# A nanobody against a Methanomicrobia adenylate cyclase

The target is an adenylate cyclase from Methanomicrobia.

Target sequence: MIEVEIKAPAGRAELTRKLSQLGAVFEKKVWQIDSYYNAPHRDFKDTDEALRLREQGSRIYMTYKGKKLDPLSKTRKEVEVEVGDRDKMEDILISLGFKKTLDVIKERQIYHYKGAEICLDRVEELGEFVEVEAIAENQKEIGAKRDEVITILRELGVRGDLIRESYLEMLLQKQQ

Starting nanobody (numbered sequentially, as is the target): EVQLVESGGGLVQAGGSLRLSCVASGITIKNRPMAWYRQPPGNERDWVATISDTKNRYADSVKGRFTVSRDNAKNTLYLQMNSLEPEDTATYYCWDYSLQIWGQGTLVTVSS

Predicted structure:
Amino acid sequence: MIEVEIKAPAGRAELTRKLSQLGAVFEKKVWQIDSYYNAPHRDFKDTDEALRLREQGSRIYMTYKGKKLDPLSKTRKEVEVEVGDRDKMEDILISLGFKKTLDVIKERQIYHYKGAEICLDRVEELGEFVEVEAIAENQKEIGAKRDEVITILRELGVRGDLIRESYLEMLLQKQQ
Amino acid sequence: EVQLVESGGGLVQAGGSLRLSCVASGITIKNRPMAWYRQPPGNERDWVATISDTKNRYADSVKGRFTVSRDNAKNTLYLQMNSLEPEDTATYYCWDYSLQIWGQGTLVTVSS
């Protein structure tokens, strides 16, 4: 599974109105507590990888993200599995020598439009953003899916600079 | 039943200090991500500070003046507010991210 995603700064109130006008389907509003970890044998900052435990309501997900695959978008191979206990999973990671990097905490509103997922985020310390995501089955599809995502962003009236950095990367840069 | 109860608000002159408390019952707060939010009169709730087991974080408007902490033995979250300004006037709320619950709030009024 290859996640093709583009992020941009955007006001949530304005985009909520535009999504309604476009007929996008609202799914839900959730808080996400994303805890990120670094490996004991390689530095994910250097290898451009990520390992995350996501708490979303009563559900916990463990996610691995591989290096970025596209120069114009935040596109990564992603592997995700639900786990039954956040604290025990963290204990396993720590016991294996992983170290916690930081938490990314956000309130996310999720919409669906033209086969893409659109997220309106309010991220602690960073502000408000839109993310549009589509799934490519293989690397040959990345370019076409990226173009679909960009088209949707333009329909939403998003004209600002597109962001390739993850929220984790943005928070790490702000701490410098 | 889980409850968060804030206290320590009041009237204070600009330049003064206050320490807010949030006493939790029904859960143990150790290692939990928790936050302080504030709601200025006639406005929405704004994020103030977050405590977690990695690094505490602060809104730019309060950095260097406010400090979040907790006392696990007392099951209490604190917000130390120094060098208070009139724009800090708000009702302050304690928030637990995992349970998504608020306290009832404590009013802080900063006079000029």

Every structure and outcome here was computed, so the verdicts reflect predicted interfaces and not measured affinities.

## CDR2 and the start of CDR3

Trial 1 was D53K, and here the swap raised predicted binding by a large margin. The binder's D53, in CDR2, had formed a salt bridge with the target's K100, but it also sat close to two target acids, E90 and D103. Lysine gave up the bridge and removed those like-charge pairings, although it came near a positive target residue, R86. Relief of repulsion in a mostly acidic neighborhood is a plausible reason for the gain.

The change reached well beyond the loop. In the binder's framework, Y37 gained a hydrogen bond to target W31, and E44 gained salt bridges to target R12 and R122. Meanwhile, the binder's T54, Y97 and Q100 stopped packing against target K100, E124 and W31, respectively. This suggests that the whole nanobody settled differently. D53K became the baseline.

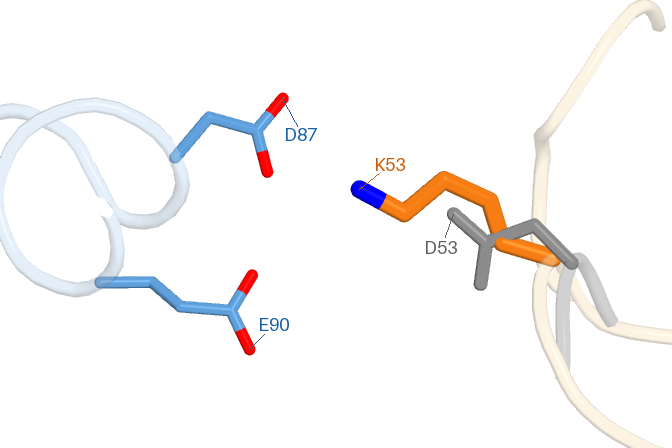
D53K near target D87 and E90, with the old binder laid onto the new pose, the old side chain in gray, the new one in orange and target residues in blue. Only one of the repeated predictions is pictured each time, with dashes for its possible hydrogen bonds; the text goes by what most predictions agree on, which may be fewer bonds.

Trial 2, S52H/S98K, likely favored complex formation. In CDR2, S52 had made no lasting contact, whereas the longer histidine reached a hydrogen bond with target D103. In CDR3, S98 had hydrogen bonded to target E55, and the lysine replacing it only brushed target G57 and S58. The histidine looks like the more obvious contributor, since its ring can donate a hydrogen bond to a carboxylate, but neither swap was tested alone. Both went into the baseline.

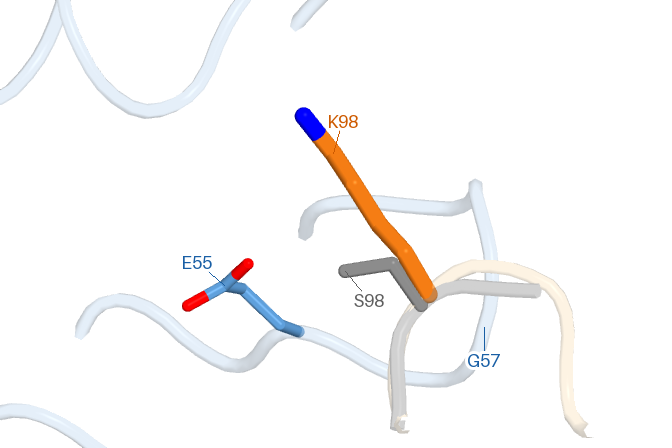
S98K with target E55 and G57.

## CDR3 against the target's strands

In trial 3, the Y97N variant was compared with the baseline, and its predicted binding was judged far worse. The binder's Y97 had been doing two jobs: packing against target W31, I33 and I105, and hydrogen bonding to target E124. Tyrosine suits such a spot, with a broad ring for the hydrophobic side chains and a hydroxyl for the acid beside them. Asparagine is much shorter and more polar, and probably could not cover the same patch. The variant could not be placed reliably on the target, so its own contacts were unknown. Y97 stayed.

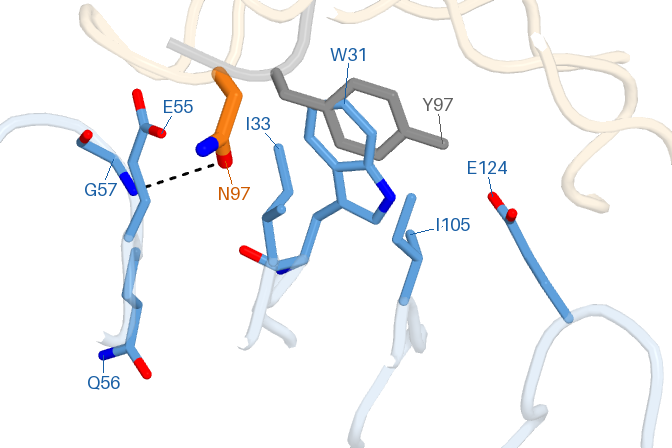
Y97N among target W31, I33, E55, I105 and E124.

Trial 4 combined W95E/Y97N, which made for a far worse predicted binder against this target. Binder W95 had rested against target W31, so this pair replaced both CDR3 aromatics touching that tryptophan with smaller polar side chains, one of them charged. Again no dependable pose emerged. Y97N had already caused a large drop by itself, so the trial said little about W95E. Neither swap was kept.

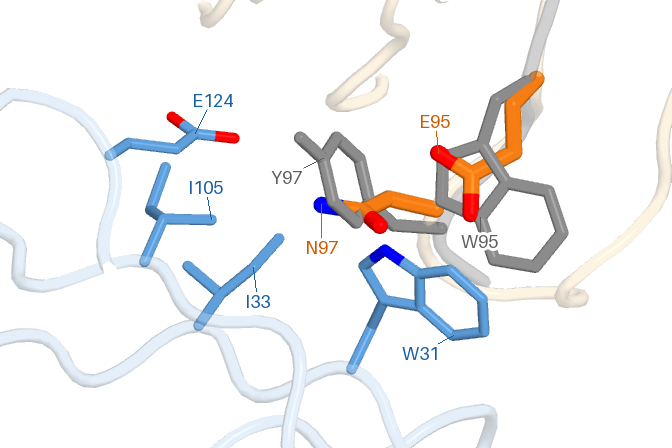
W95E/Y97N laid onto the earlier design's pose, with target W31, I33, I105 and E124.

## CDR1 and the CDR2 turn

Trial 5 introduced P33G/T54G into the binder, and the predicted affinity improved. P33 in CDR1 had packed against target I33, and T54 in CDR2 had by then acquired a hydrogen bond to target D103. Neither glycine kept a stable contact, but other binder residues gained some. H52 now packed against target I33 and hydrogen bonded to target E55, while the backbone of K98 formed a hydrogen bond with that of target S58.

One reading is that removing side chains and freeing the backbone let the neighboring residues sit closer to the target. The credit could not be divided between the two glycines, and both were carried forward.

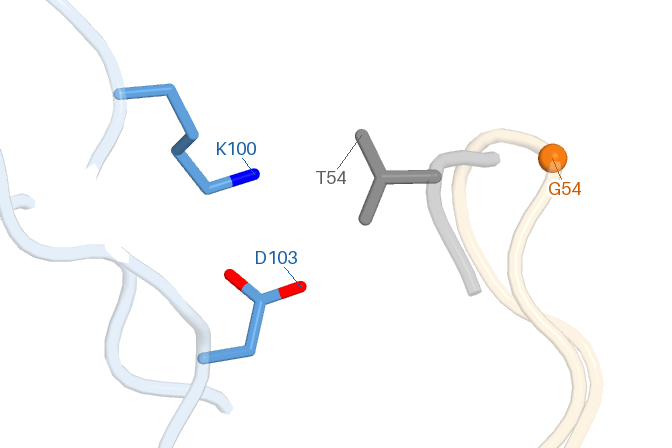
T54G with target K100 and D103.

Trial 6 assessed R32N, and the binder was predicted to outperform the baseline. Neither arginine nor asparagine at this CDR1 position had a persistent target contact. The only reported difference was the loss of the backbone hydrogen bond between binder K98 and target S58, so the contacts did not explain the gain. An effect on loop shape or overall charge was possible but unproven. R32N joined the baseline.

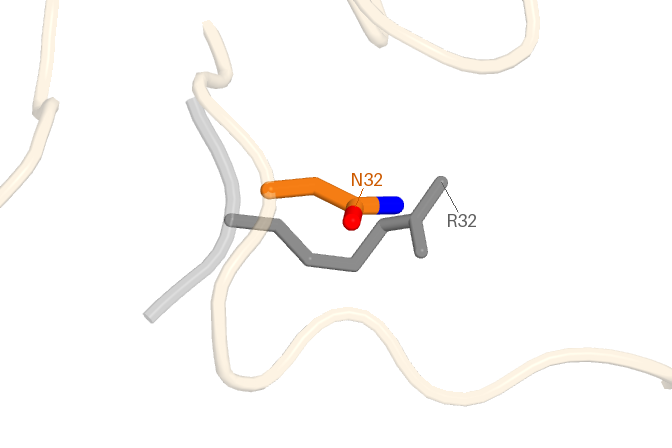
R32N, with no target residue close enough to be drawn.

Trial 7 was N31G, which kept predicted binding roughly steady. This CDR1 position made no sustained contact as either asparagine or glycine, so there was no evident interaction to lose. The baseline kept N31.

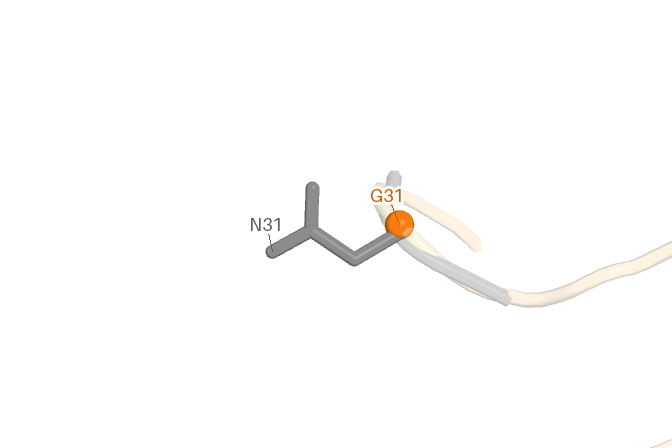
N31G, with no target residue within drawing range.

## Positions across the three loops

Trial 8, R57V/Y97Q, likely disfavored complex formation, and strongly so. The binder's R57, in CDR2, had hydrogen bonded to the backbone of target D103, packed along D103, I105 and E125, and formed salt bridges with E124 and E125. Valine has neither the reach nor the charge to reproduce that. Glutamine at binder position 97 remained capable of hydrogen bonding but lacked the ring that had covered target W31, I33 and I105.

No trustworthy pose was obtained. The drop resembled that of Y97N, so the loss of tyrosine might have been enough, and the cost of R57V remained unknown. The baseline was unchanged.

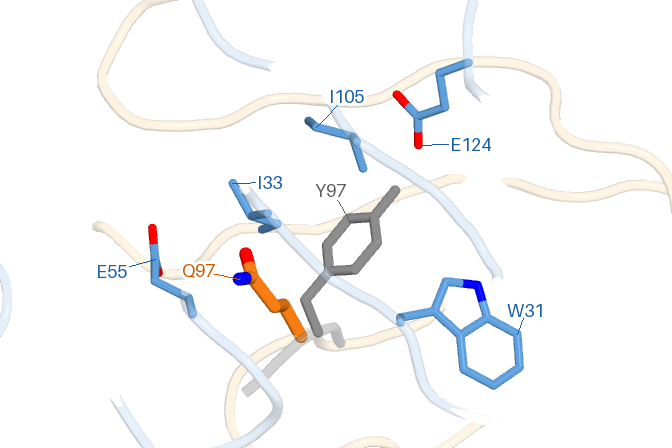
Y97Q laid onto the earlier design's pose, with target W31, I33, E55, I105 and E124.

In trial 9, the N31G/L99A variant was set against the baseline, and its predicted binding was judged about equivalent. Neither binder position engaged the target consistently, before or after. L99 sat only two residues from Y97, yet trimming it to alanine in this pair had no clear cost, presumably because its side chain was not part of the contact surface. Neither swap was adopted.

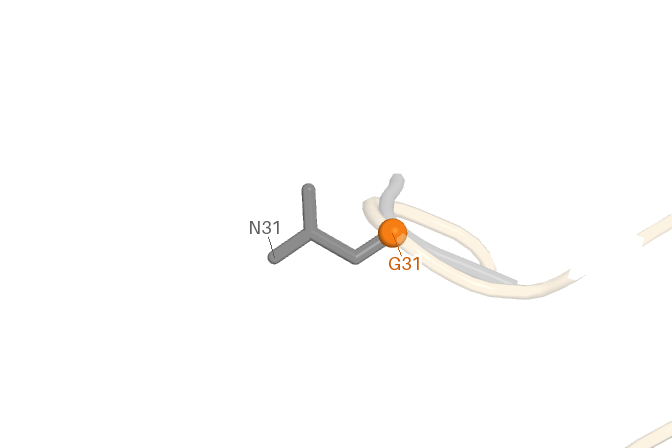
N31G in the N31G/L99A variant, with no target residue near enough to show.

## CDR2 along target D103, E124 and E125

Trial 10 paired T50S/R57K, which made for an essentially unchanged predicted binder. Serine kept the hydrogen bond that binder T50 had made to target E124, suggesting that threonine's methyl group was dispensable. Lysine kept the arginine's hydrogen bond to the target D103 backbone, its packing and its salt bridge to E125, losing only the bridge to E124. Both swaps preserved most of the original chemistry, and the baseline stayed as it was.

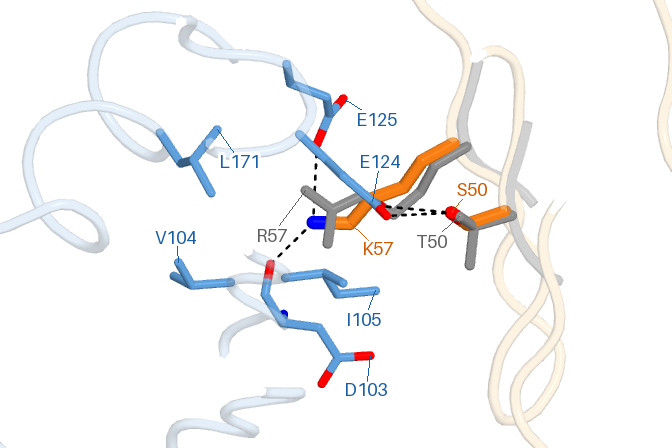
T50S/R57K with target D103, V104, I105, E124, E125 and L171.

Trial 11 introduced R57K alone, and the predicted affinity was about conserved. The lysine again bonded to the target D103 backbone, packed against I105 and E125, and paired with the charge of E125. It lacked the E124 salt bridge and, this time, the packing against D103. Evidently this position did not need to bridge both glutamates. With no gain, R57 was retained.

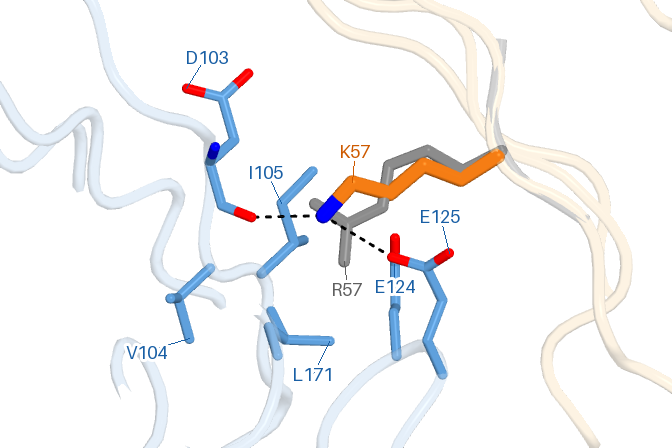
R57K beside target D103, V104, I105, E124, E125 and L171.

Trial 12 assessed H52W, and the binder was predicted to perform much like the baseline. Histidine had packed against target I33 and hydrogen bonded to E55 and D103. Tryptophan, which also carries a ring NH, kept the I33 contact and the D103 bond. It lost the E55 bond but added packing against target R86 and D103, while binder K53 stopped packing against R86. These gains and losses may simply have canceled. H52 stayed.

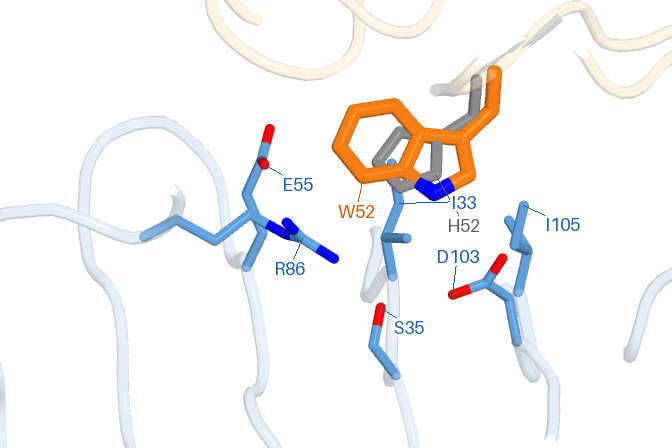
H52W with target I33, S35, E55, R86, D103 and I105.

Trial 13 was R57Y, and here predicted binding held about steady. Tyrosine hydrogen bonded to target D103 and packed against I105, but both of the arginine's salt bridges disappeared. So did a backbone hydrogen bond between the binder's framework R45 and target R122. A positive charge at binder position 57 therefore seemed optional in this background, and the shared contacts with D103 and I105 may have been sufficient. The swap was not carried forward.

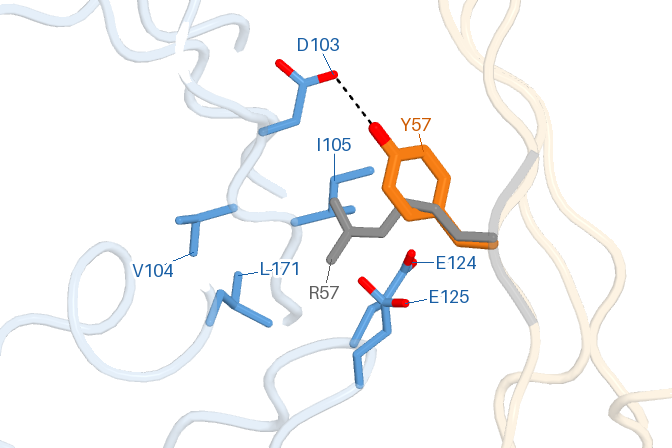
R57Y with target D103, V104, I105, E124, E125 and L171.

Trial 14, R57W, likely weakened complex formation by a large amount. Tryptophan packed against target D103 and I105 and hydrogen bonded to E125, but made no hydrogen bond to D103. Elsewhere, binder H52 also lost its bond to D103, and binder E44 lost its salt bridge to target R12.

Loss of charge alone was a poor explanation, because tyrosine had been tolerated. Arginine, lysine and tyrosine had all hydrogen bonded to D103, whereas the bulkier indole had not, and it may also have pushed the binder out of register. The baseline kept R57.

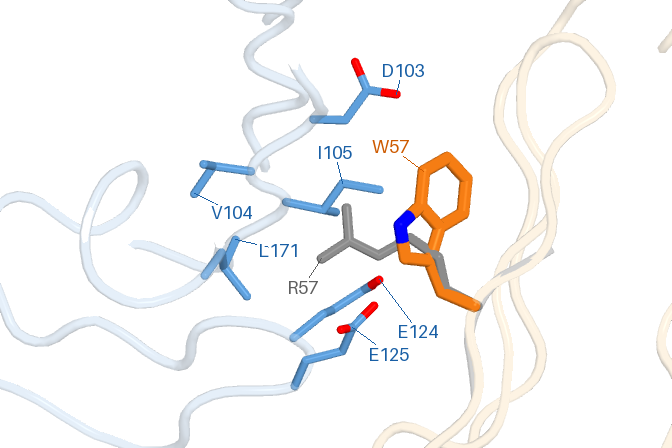
R57W against target D103, V104, I105, E124, E125 and L171.

In trial 15, the R57F/Y58T variant was weighed against the baseline, and its predicted binding was judged much worse. Phenylalanine has no side-chain group to replace the hydrogen bond and salt bridges of binder R57. Binder Y58 had only grazed target E125, although the small, branched threonine could have affected the local structure. The missing hydroxyl, relative to the tolerated R57Y, was a reasonable suspect, but with two swaps and no reliable pose it could not be singled out. Both were dropped.

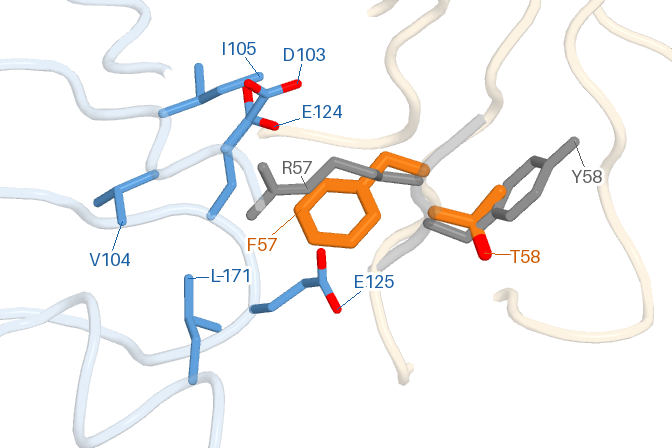
R57F/Y58T laid onto the earlier design's pose, with target D103, V104, I105, E124, E125 and L171.

Trial 16 was Y58L, which left the predicted binder about as good against the target as before. Leucine, like tyrosine, made only glancing contact with target E125, so the ring and hydroxyl at binder position 58 appeared to add little. This fit the suspicion about R57F, though leucine could not show whether threonine was harmless. Y58 remained.

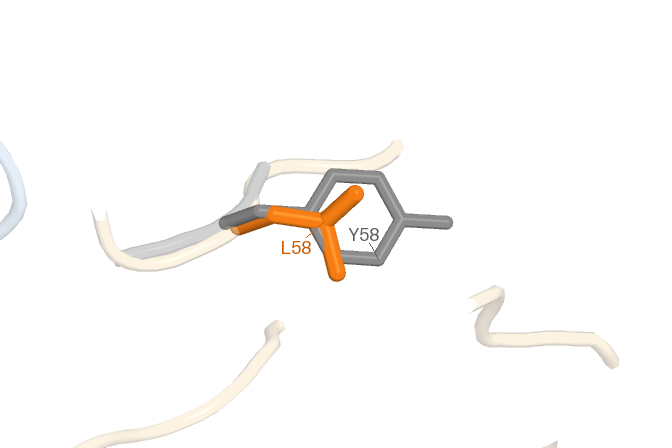
Y58L, with no target residue close enough to appear.

## CDR3 and CDR2 around target E124

Trial 17 introduced Y97H/Q100L, and the predicted affinity was badly compromised. Histidine kept a ring at binder position 97, but a smaller and more polar one, which may not have spanned target W31, I33 and I105 while reaching E124. Binder Q100 had packed against target G57, and leucine removed its polar amide. The variant had no convincing pose. Its outcome matched the other Y97 replacements, although Q100L could also have contributed. Neither swap was kept.

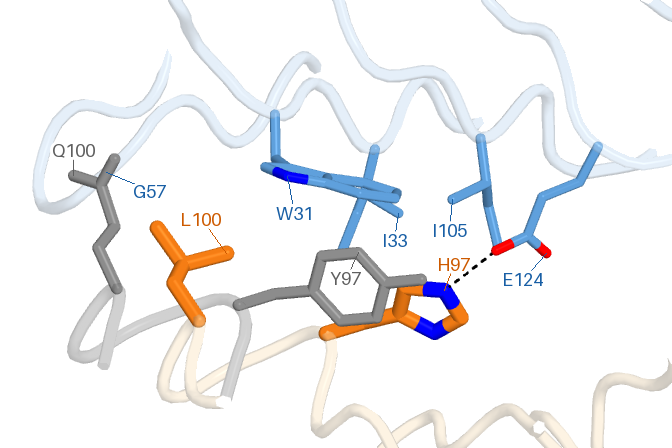
Y97H/Q100L with target W31, I33, G57, I105 and E124.

Trial 18 assessed T50V/R57Y, and the binder was predicted to fall far below the baseline, with no dependable pose. R57Y alone had been about neutral, which pointed to T50V or to the combination. Valine is close to threonine in shape but lacks the hydroxyl for bonding to target E124, a bond that serine had preserved. Since tyrosine also removed the R57 salt bridge to E124, the pair may have left that carboxylate short of polar partners. The baseline stood.

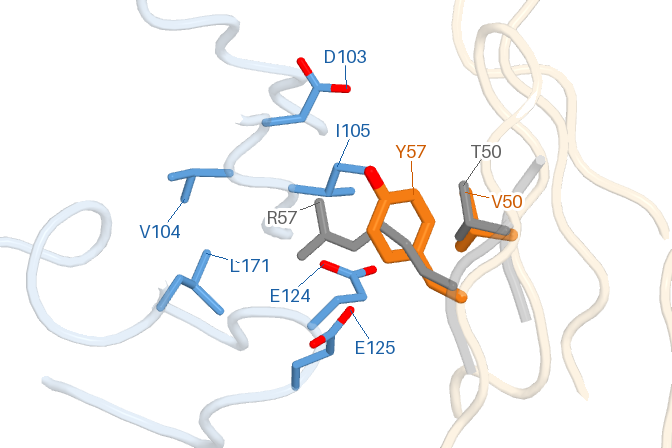
T50V/R57Y with target D103, V104, I105, E124, E125 and L171.

## What this target wants from a binder

The best design was the baseline from trial 6, carrying R32N/P33G/S52H/D53K/T54G/S98K. It had a confidently modeled interface and was predicted to bind far better than the starting nanobody.

Final sequence: EVQLVESGGGLVQAGGSLRLSCVASGITIKNNGMAWYRQPPGNERDWVATIHKGKNRYADSVKGRFTVSRDNAKNTLYLQMNSLEPEDTATYYCWDYKLQIWGQGTLVTVSS

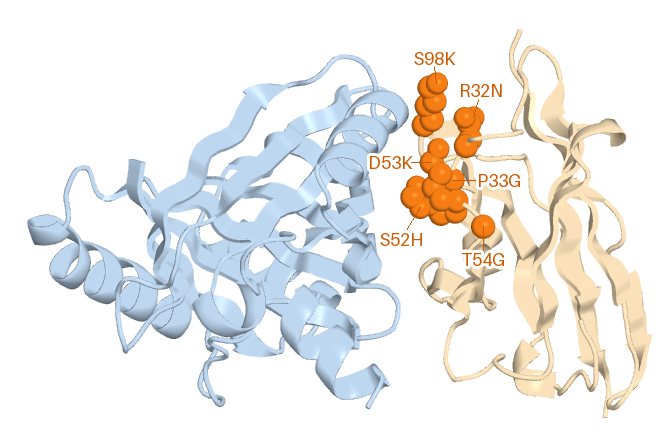
The whole final complex, with the target in pale blue, the binder in pale orange and the side chains that differ from the start as orange spheres.

The predictions favored aromatic cover for the target's W31, I33 and I105. Binder Y97 supplied it while also bonding to target E124, and every variant that replaced it fared far worse. Binder W95 and W102 packed against target W31 too, and Y37 hydrogen bonded to it, though none was tested alone.

For the target's acids, the predictions favored hydrogen bond donors in CDR2. That meant a hydroxyl at binder position 50 (threonine or serine), a ring with an NH at 52 (histidine or tryptophan), and a side chain at 57 able to bond to target D103 (arginine, lysine or tyrosine). At 53, lysine was strongly preferred over aspartate, and in the final model it formed a salt bridge with target D87.

The framework contributed as well, with binder W47 against target E124 and E125, E44 paired with target R12 and R122, and D60 paired with target K174. Glycines at binder positions 33 and 54 helped as a pair, and asparagine at 32 helped for unclear reasons, while 31, 58 and 99 showed some tolerance. The predictions argued against an acid at binder position 53, tryptophan at 57, smaller polar replacements for Y97, and removing the hydroxyl at 50 together with the charge at 57.